# Mutating a minibinder against a VapC family toxin

The target was a type II toxin-antitoxin system VapC family toxin from Tenacibaculum.

Target sequence: MAIIKTSNYIVKPNDNFFFDTNVWLHIYAPFSEYNIDKQKKFSSFFEKVIDRDAIIWVNSMVISEIANVIVRDRYKKYKFDNKVFDLKFKDFWKKKEKITAVEDAKSIINLILELDITEQMPDSFNSINIEKDLDKYYGSLDYNDAFITHLCVQKGYLIVTEDADFLDFKHLLTNIIN

Starting binder sequence: SEELDRLVDELVDRAMSENADVVAELTKKPGQARILRKNAAKKMRRFLKEGRSPREAFNMVTDYFHRVQ

In silico complex, binder last:
């Protein structure tokens, strides 16, 4: 198993992908701080996946991370635009302007979940044994990435990510697509 | 089929044209118009294959644009 560049991978019908949180953010997040080259790269790959009718699996952790990143970005923008640099996130959450941040997060979540090619991935949390299933990943990867890696290895899913931390596990899998 | 493909393209073109303000909101970044069109076409094809009339499929894709706005 190897790292394969998005430009080199030939998408097949019935391929099963898992896009990590940052890949979805590159495709759909409006943030000017995201690298436009990464946006074009992962959007082009996403178009290939759509064209071939492959499947992208999405779990609750990815959705949760997307929502948090978008809302936190809007909070940072609010502080900058209104020059309230010491405003705490808790206090932003009390403001009416939080409603727009939530709506922006919902819009992006809906774009992902309303795709014909995305599937909501069953969470095997009820059957997870931390020591047996996760110890080989957790520590090198954060918990969410470790959990997702375990599931993707078990299912034979192709992980799409730019995260260098996944390189340590290329020998266990299923291609890592970068 | 070619006939189905032509119908899908016509309905998607109309749905995007008639909802241009929503589509503009969804397609501000490079490539987003192509992605939205591809997603809309896939939905339109699915609805027609499921037995929906062209009008029903059109309305369902229009509803999709507004749900993701």
């Amino acid at each position: 198993m190897a790292i394969i560049k998005t430009s080199n991978y030939i998408v097949k019908p019935n391929d099963n992908f898992f896009f990590d949180t940052n890949v979805w953010l590159h495709i759909y997040a409006p943030f000017s701080e995201y690298n436009i080259d990464k946006q074009k790269k992962f959007s082009s790959f996403f178009e290939k996946v759509i064209d071939r009718d492959a499947i992208i699996w999405v779990n609750s952790m990815v959705i949760s991370e997307i929502a948090n990143v978008i809302v936190r970005d809007r909070y940072k923008k609010y502080k900058f635009d209104n020059k309230v640099f010491d405003l705490k996130f808790k206090d932003f959450w009390k403001k009416k302007e939080k409603i727009t941040a939530v709506e922006d997060a919902k819009s992006i979540i809906n774009l992902i979940l309303e795709l014909d090619i995305t599937e909501q991935m069953p969470d095997s949390f009820n059957s997870i044994n931390i020591e047996k299933d996760l110890d080989k990943y957790y520590g090198s990867l954060d918990y969410n990435d470790a959990f997702i890696t375990h599931l993707c290895v078990q299912k034979g899913y192709l992980i799409v990510t730019e995260d260098a931390d996944f390189l340590d596990f290329k020998h266990l899998l299923t291609n890592i697509i970068n | 089929s070619e006939e189905l493909d032509r119908l899908v393209d016509e309905l998607v073109d109309r749905a995007m044209s008639e909802n241009a303000d929503v589509v503009a909101e969804l397609t501000k970044k490079p490539g987003q118009a192509r992605i939205l069109r591809k997603n809309a076409a896939k939905k339109m094809r699915r609805f027609l294959k499921e037995g929906r009339s062209p009008r029903e499929a059109f309305n369902m894709v229009t509803d999709y644009f507004h749900r993701v706005q």

All structures and binding effects described here were predicted by computation, not measured in experiments.

## The charged face of helix 2

The first mutant of the binder, K38H+R46N, was strongly disfavored by the calculation. In the starting design, which served as the baseline, binder K38 lay against target E47 and I50 and formed a salt bridge with D51, while binder R46 paired with target D116. The mutant could not be placed reliably on the target, perhaps because it had lost positive charge opposite an acidic surface.

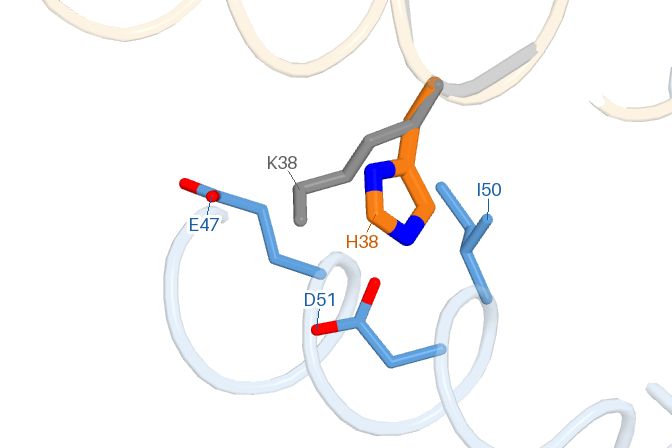
K38H overlaid on the baseline pose, with the old side chain in gray, the new one in orange and target E47, I50 and D51 in blue. The close-ups each come from a single predicted structure, whose polar contacts are dashed; only those that persist from model to model count as bonds in the text.

Predicted affinity fell steeply with K38Y+R46G, and no dependable pose emerged. Neither tyrosine nor glycine could replace the salt bridges to target D51 and D116. Glycine also tends to destabilize helices, which may have added to the cost.

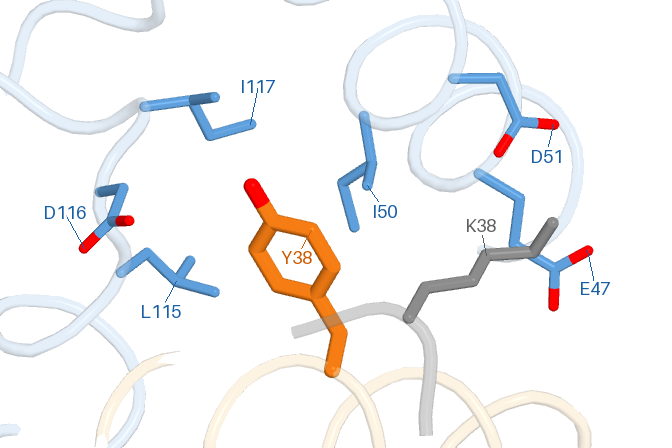
K38Y near target E47, I50, D51 and D116.

For K38R+Y64N, the predicted effect was strongly negative. Arginine preserved the charge at binder position 38, while asparagine removed the helix 3 ring that had rested on target E114. With the binding mode uncertain, either arginine's different shape or the missing ring could have been responsible.

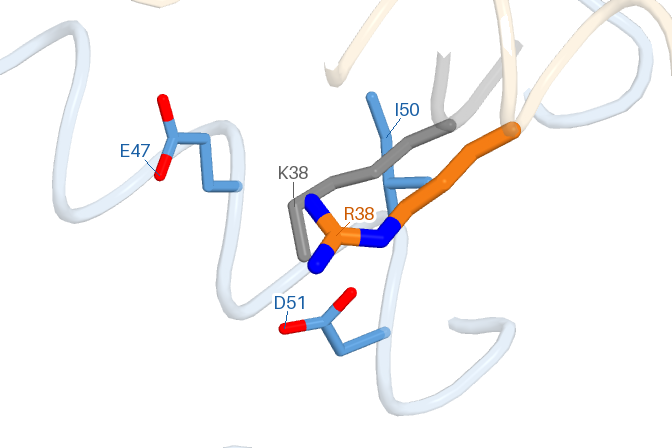
K38R beside target E47, I50 and D51.

## The entry to helix 2

K29L+G31E was favored by the calculation and became the baseline. In the loop before helix 2, binder K29 had contacted target Q39 and hydrogen-bonded to the backbone of target A29; leucine only grazed target P30 and Q39. Binder G31 had hardly reached target E47, whereas glutamate settled against target S43.

Nearby, binder P30 lost its backbone hydrogen bond to target Q39 and its contact with K40, but target Y28 gained packing from binder I35 and a hydrogen bond from binder N39. Replacing glycine may have steadied the helix and seated it better, although neither mutation was tested alone.

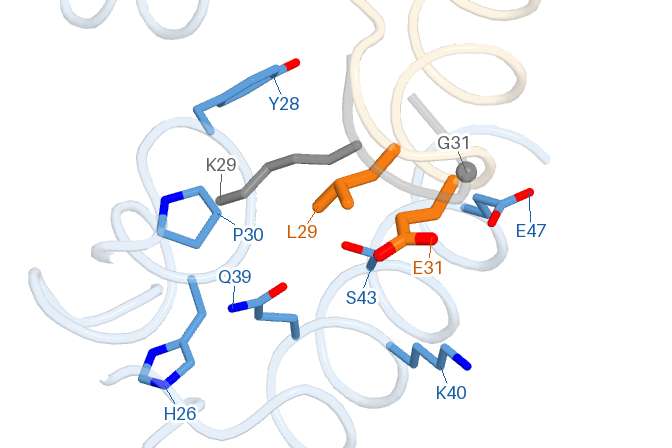
K29L and G31E among target Y28, P30, Q39, S43 and E47.

## Helix 2 and the C-terminal contacts

N39L+R67Q was computed to be highly unfavorable. Leucine at binder position 39 kept the contact with target L115 and added I50, but could not hydrogen-bond to target Y28, which also lost touch with binder I35. On helix 3, glutamine made a hydrogen bond to target E114 in place of arginine's salt bridge, and the backbone bond to target N110 disappeared. The added nonpolar contact apparently did not repay these losses.

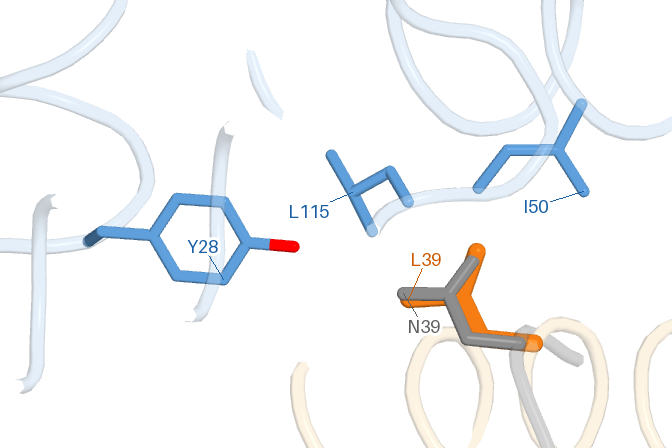
N39L with target Y28, I50 and L115.

With I35D+Q69H, predicted affinity fell sharply and the binder's placement became unreliable. Binder I35 had nestled among target Y28, S43, F46 and E47, and the terminal binder Q69 had made a backbone hydrogen bond to target S107. Aspartate probably suited the first site poorly, since it would put a negative charge beside aromatic rings and a glutamate.

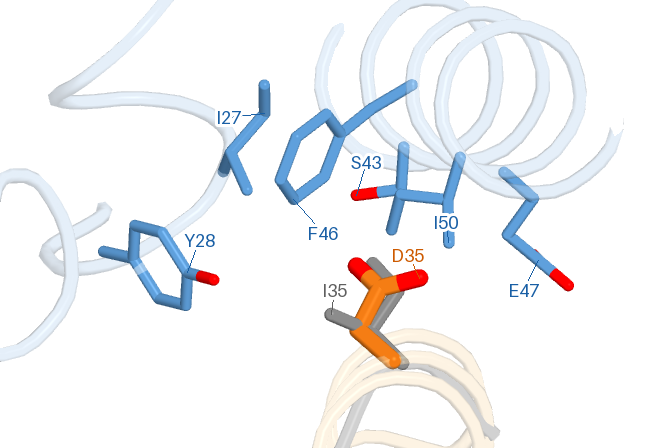
I35D overlaid on the baseline pose among target Y28, S43, F46 and E47.

The calculation heavily disfavored K43Y+R67L. Binder K43 had bonded to the backbone of target E114 and paired with D116, while binder R67 had paired with the side chain of target E114. No trustworthy complex was obtained, but removing positive partners from this acidic patch was a plausible cause.

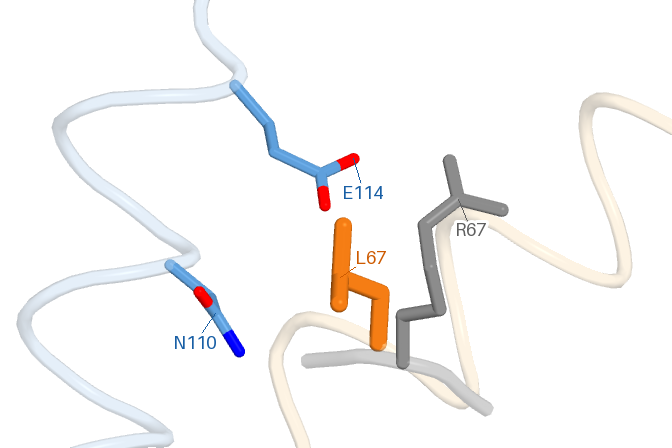
R67L overlaid on the baseline pose beside target N110 and E114.

R46Y+Y64I had a large negative predicted effect. It removed the charge that binder R46 offered to target D116 and replaced the ring against target E114 with a shorter, branched side chain. The pose was too uncertain to show what either new residue touched.

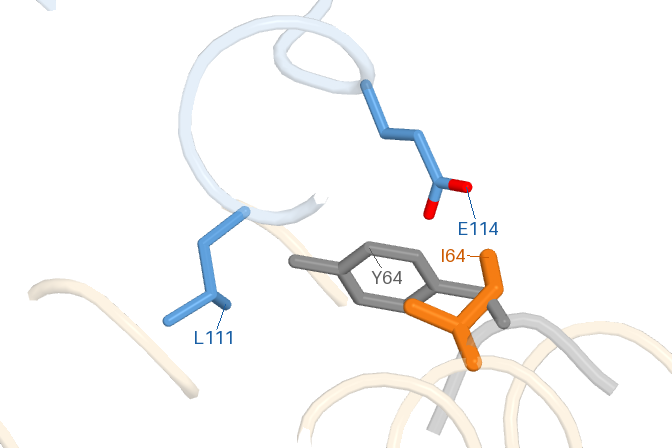
Y64I near target L111 and E114.

K38R+K42W was computed to be very unfavorable, with no well-defined binding mode. Binder K42 had used its whole length: its chain lay along target I50, D116 and I117, and its amine engaged D53 and the I50 backbone. Tryptophan probably could not reproduce that combination, although arginine at binder position 38, opposite target D51, may also have contributed.

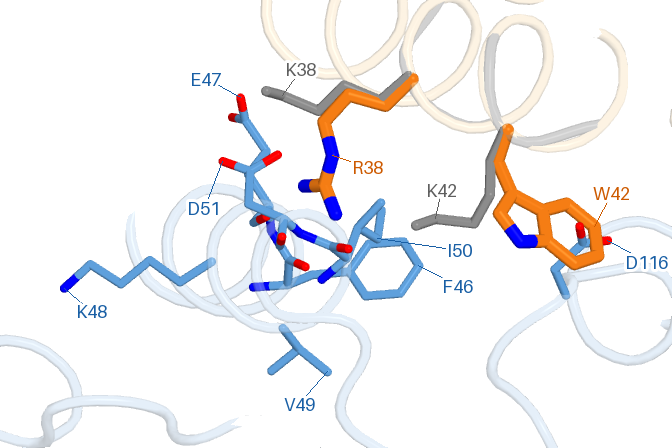
K38R and K42W overlaid on the baseline pose near target E47, I50, D51 and D116.

Predicted affinity dropped far below the baseline for I35Q+Q69R. Glutamine at binder position 35 still met target F46 and E47, even hydrogen-bonding to the latter, but lost Y28 and S43. The bond from binder N39 to target Y28 went too, and binder R69 only brushed target S107. This suggested that a new hydrogen bond need not make up for lost nonpolar packing.

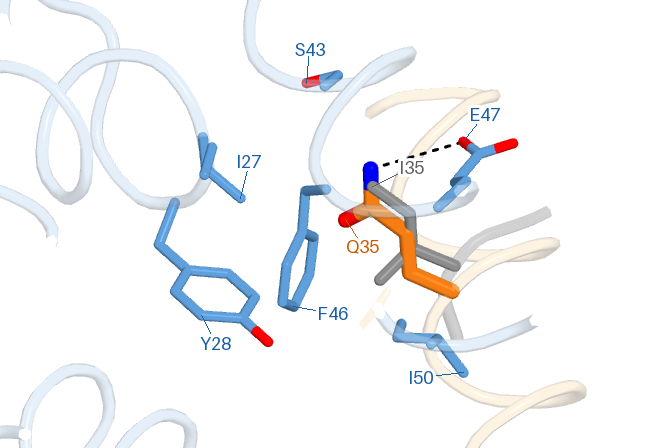
I35Q surrounded by target Y28, S43, F46 and E47.

L29I+R67Y was strongly disfavored by the calculation. Isoleucine, like leucine, only skimmed the target from binder position 29. Tyrosine leaned on target N110 and E114, with its backbone hydrogen bond going to S107 instead of N110, but the E114 salt bridge was gone. That loss offered one explanation, and binder I35 also slipped away from target Y28.

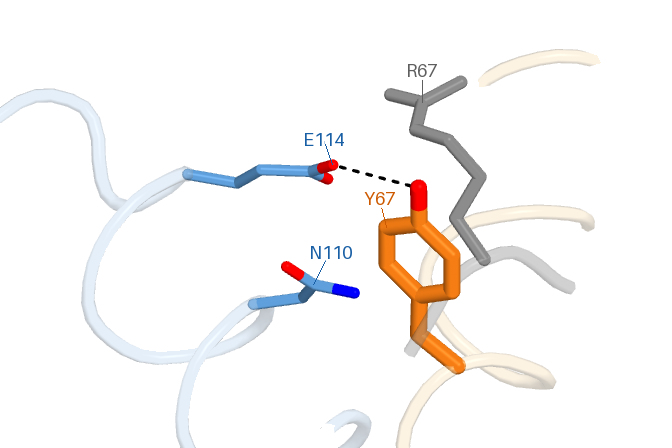
R67Y beside target N110 and E114.

The predicted effect of I35L+R46L was negative. Binder L35 retained target S43, F46 and E47 but missed Y28, and binder L46 touched target D116 without being able to pair with its charge. New contacts from binder L29 to target P30 and Y34 apparently did not compensate.

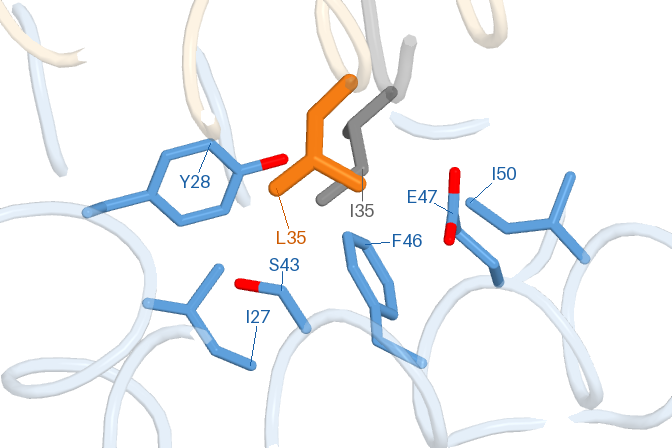
I35L among target Y28, S43, F46 and E47.

K38W+K43Y sent predicted affinity steeply down. Bulky aromatic residues replaced the binder lysines that had paired with target D51 and D116, and the model found no convincing arrangement. Lost charge pairing, crowding or both could have accounted for this.

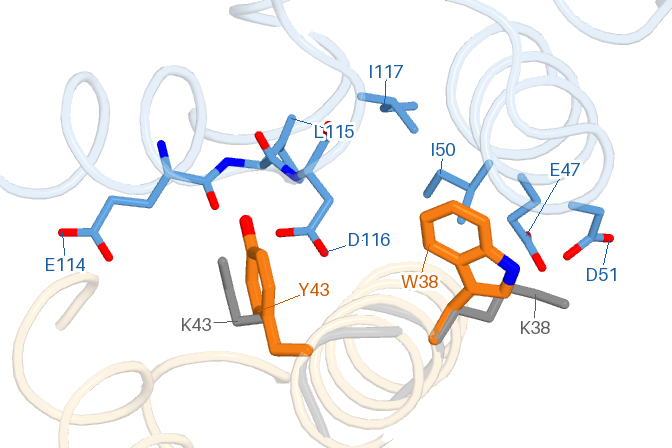
K38W and K43Y overlaid on the baseline pose near target E47, D51, E114 and D116.

K43R+R46K was computed to be strongly unfavorable, despite conserving charge. Binder R43 kept the hydrogen bond to the target E114 backbone, but its salt bridge moved from D116 to E114. Binder K46 still paired with target D116, while binder K42 stopped resting against it. The precise geometry around this aspartate may have mattered, though such modest shifts did not fully explain so large an effect.

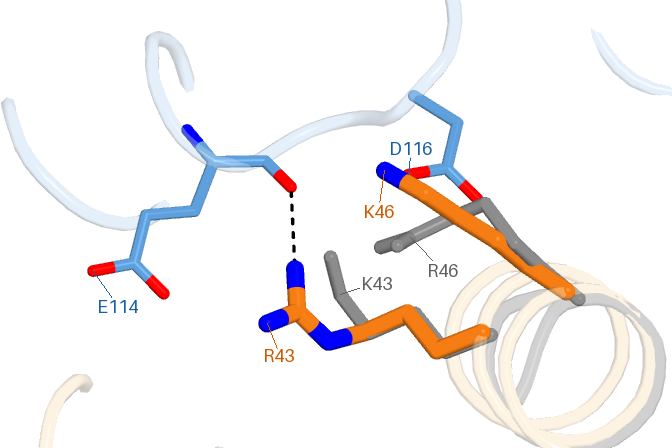
K43R and R46K with target E114 and D116.

## Helix 1, the C terminus and the first turns of helix 2

Predicted affinity rose with D9E+Q69H, and both mutations joined K29L+G31E in the baseline. Binder position 9, on helix 1, had no lasting target contact before or after. Histidine at binder position 69 only lightly touched target S107, without the earlier backbone hydrogen bond.

The gains appeared elsewhere: binder L29, K38 and V68 now packed against target Q39, I50 and E114, respectively. The mutated residues' own contacts did not explain the benefit, and neither could take sole credit. The tolerance of Q69H here did, however, point to aspartate as the likelier problem in I35D+Q69H.

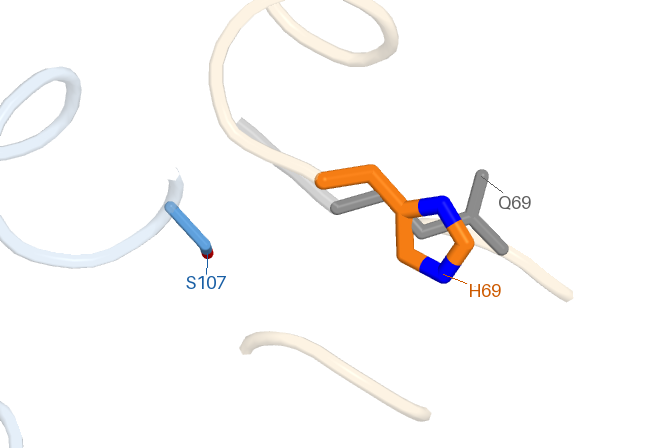
Q69H next to target S107.

D13T+S17R left predicted affinity about the same and was not carried forward. Neither of these helix 1 positions engaged the target steadily in either design, which probably explained why a change in charge mattered so little there.

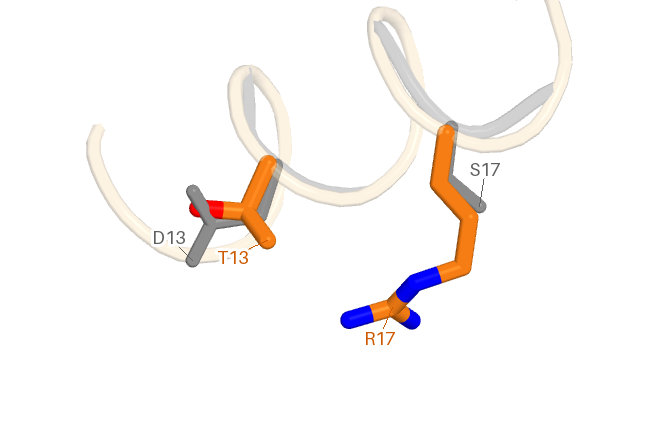
D13T and S17R, with no target residue near enough to draw.

E31W+I35L was disfavored by the calculation. Where binder E31 had rested on target S43, tryptophan spread across I36, Q39, K40 and S43 and hydrogen-bonded to S43 and the I27 backbone. Binder L35 kept target Y28 this time but lost S43, and binder N39 lost its bond to target Y28.

A broader footprint at one position thus did not ensure a better prediction. Both mutants containing I35L fell behind, hinting that isoleucine's shape mattered, but each carried another mutation.

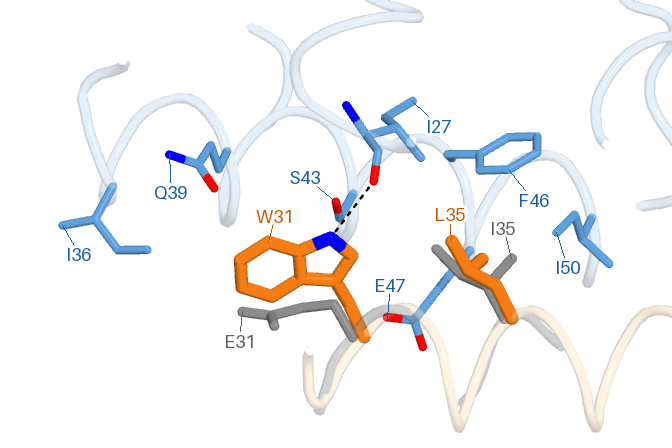
E31W and I35L among target I27, I36, Q39, S43, F46 and E47.

S17R+E25D was computed to be roughly neutral, so the baseline stayed. Old and new residues alike sat on binder helix 1 without persistent target contacts, consistent with the lack of effect.

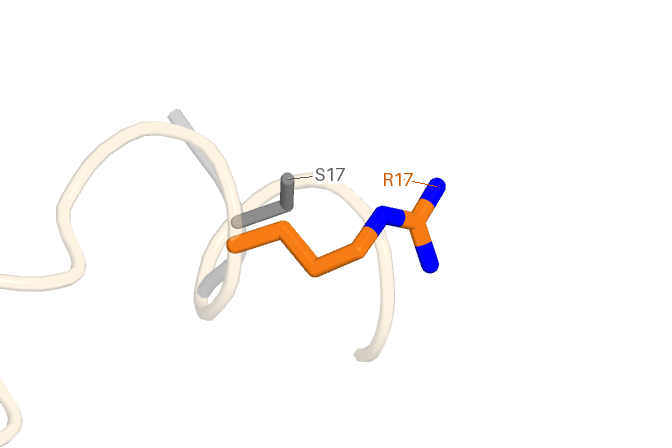
S17R, with no target residue close enough to show.

## The interface as a whole

The best design carried D9E+K29L+G31E+Q69H, and its predicted affinity was far above that of the starting binder, with a confidently modelled interface.

Final binder sequence: SEELDRLVEELVDRAMSENADVVAELTKLPEQARILRKNAAKKMRRFLKEGRSPREAFNMVTDYFHRVH

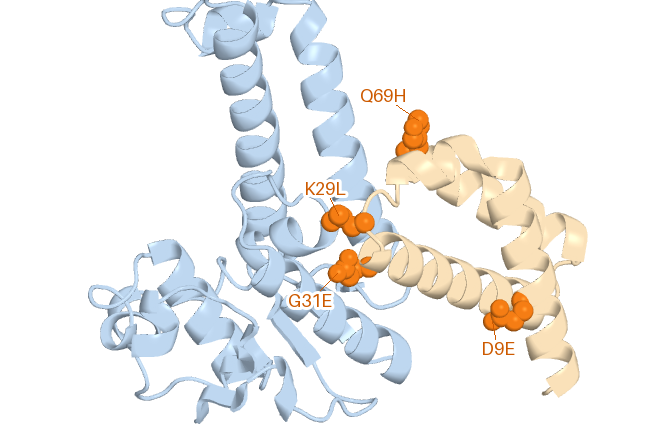
The whole final complex, with the target in pale blue, the binder in pale orange and the side chains changed by D9E+K29L+G31E+Q69H as orange spheres.

Because mutations came in pairs, preferences at single positions remained inferences. Above all, the predictions favored a positively charged binder face matched to the target's acidic residues: binder R34 with target E47, K38 with D51, K42 with D53, K43 and R46 with D116, and R67 with E114.

They also favored a branched nonpolar residue, binder I35, against target Y28 and F46, with binder N39 supplying a hydrogen bond to that tyrosine. On helix 3, the best design kept aromatic Y64 against target E114 and compact, nonpolar V68 against target N110, L111 and E114. Room for predicted gains lay at the binder's margins, with leucine at 29 together with glutamate at 31, and glutamate at 9 together with histidine at 69.

The predictions argued against giving up the binder's salt bridges for neutral or aromatic side chains, placing polar or acidic residues at position 35, or sacrificing the hydrogen bond to target Y28 for more packing. Even mutants with lysine and arginine exchanged, or leucine in place of I35, were disfavored, suggesting that this target required the shape of each central side chain to fit as well as its chemistry.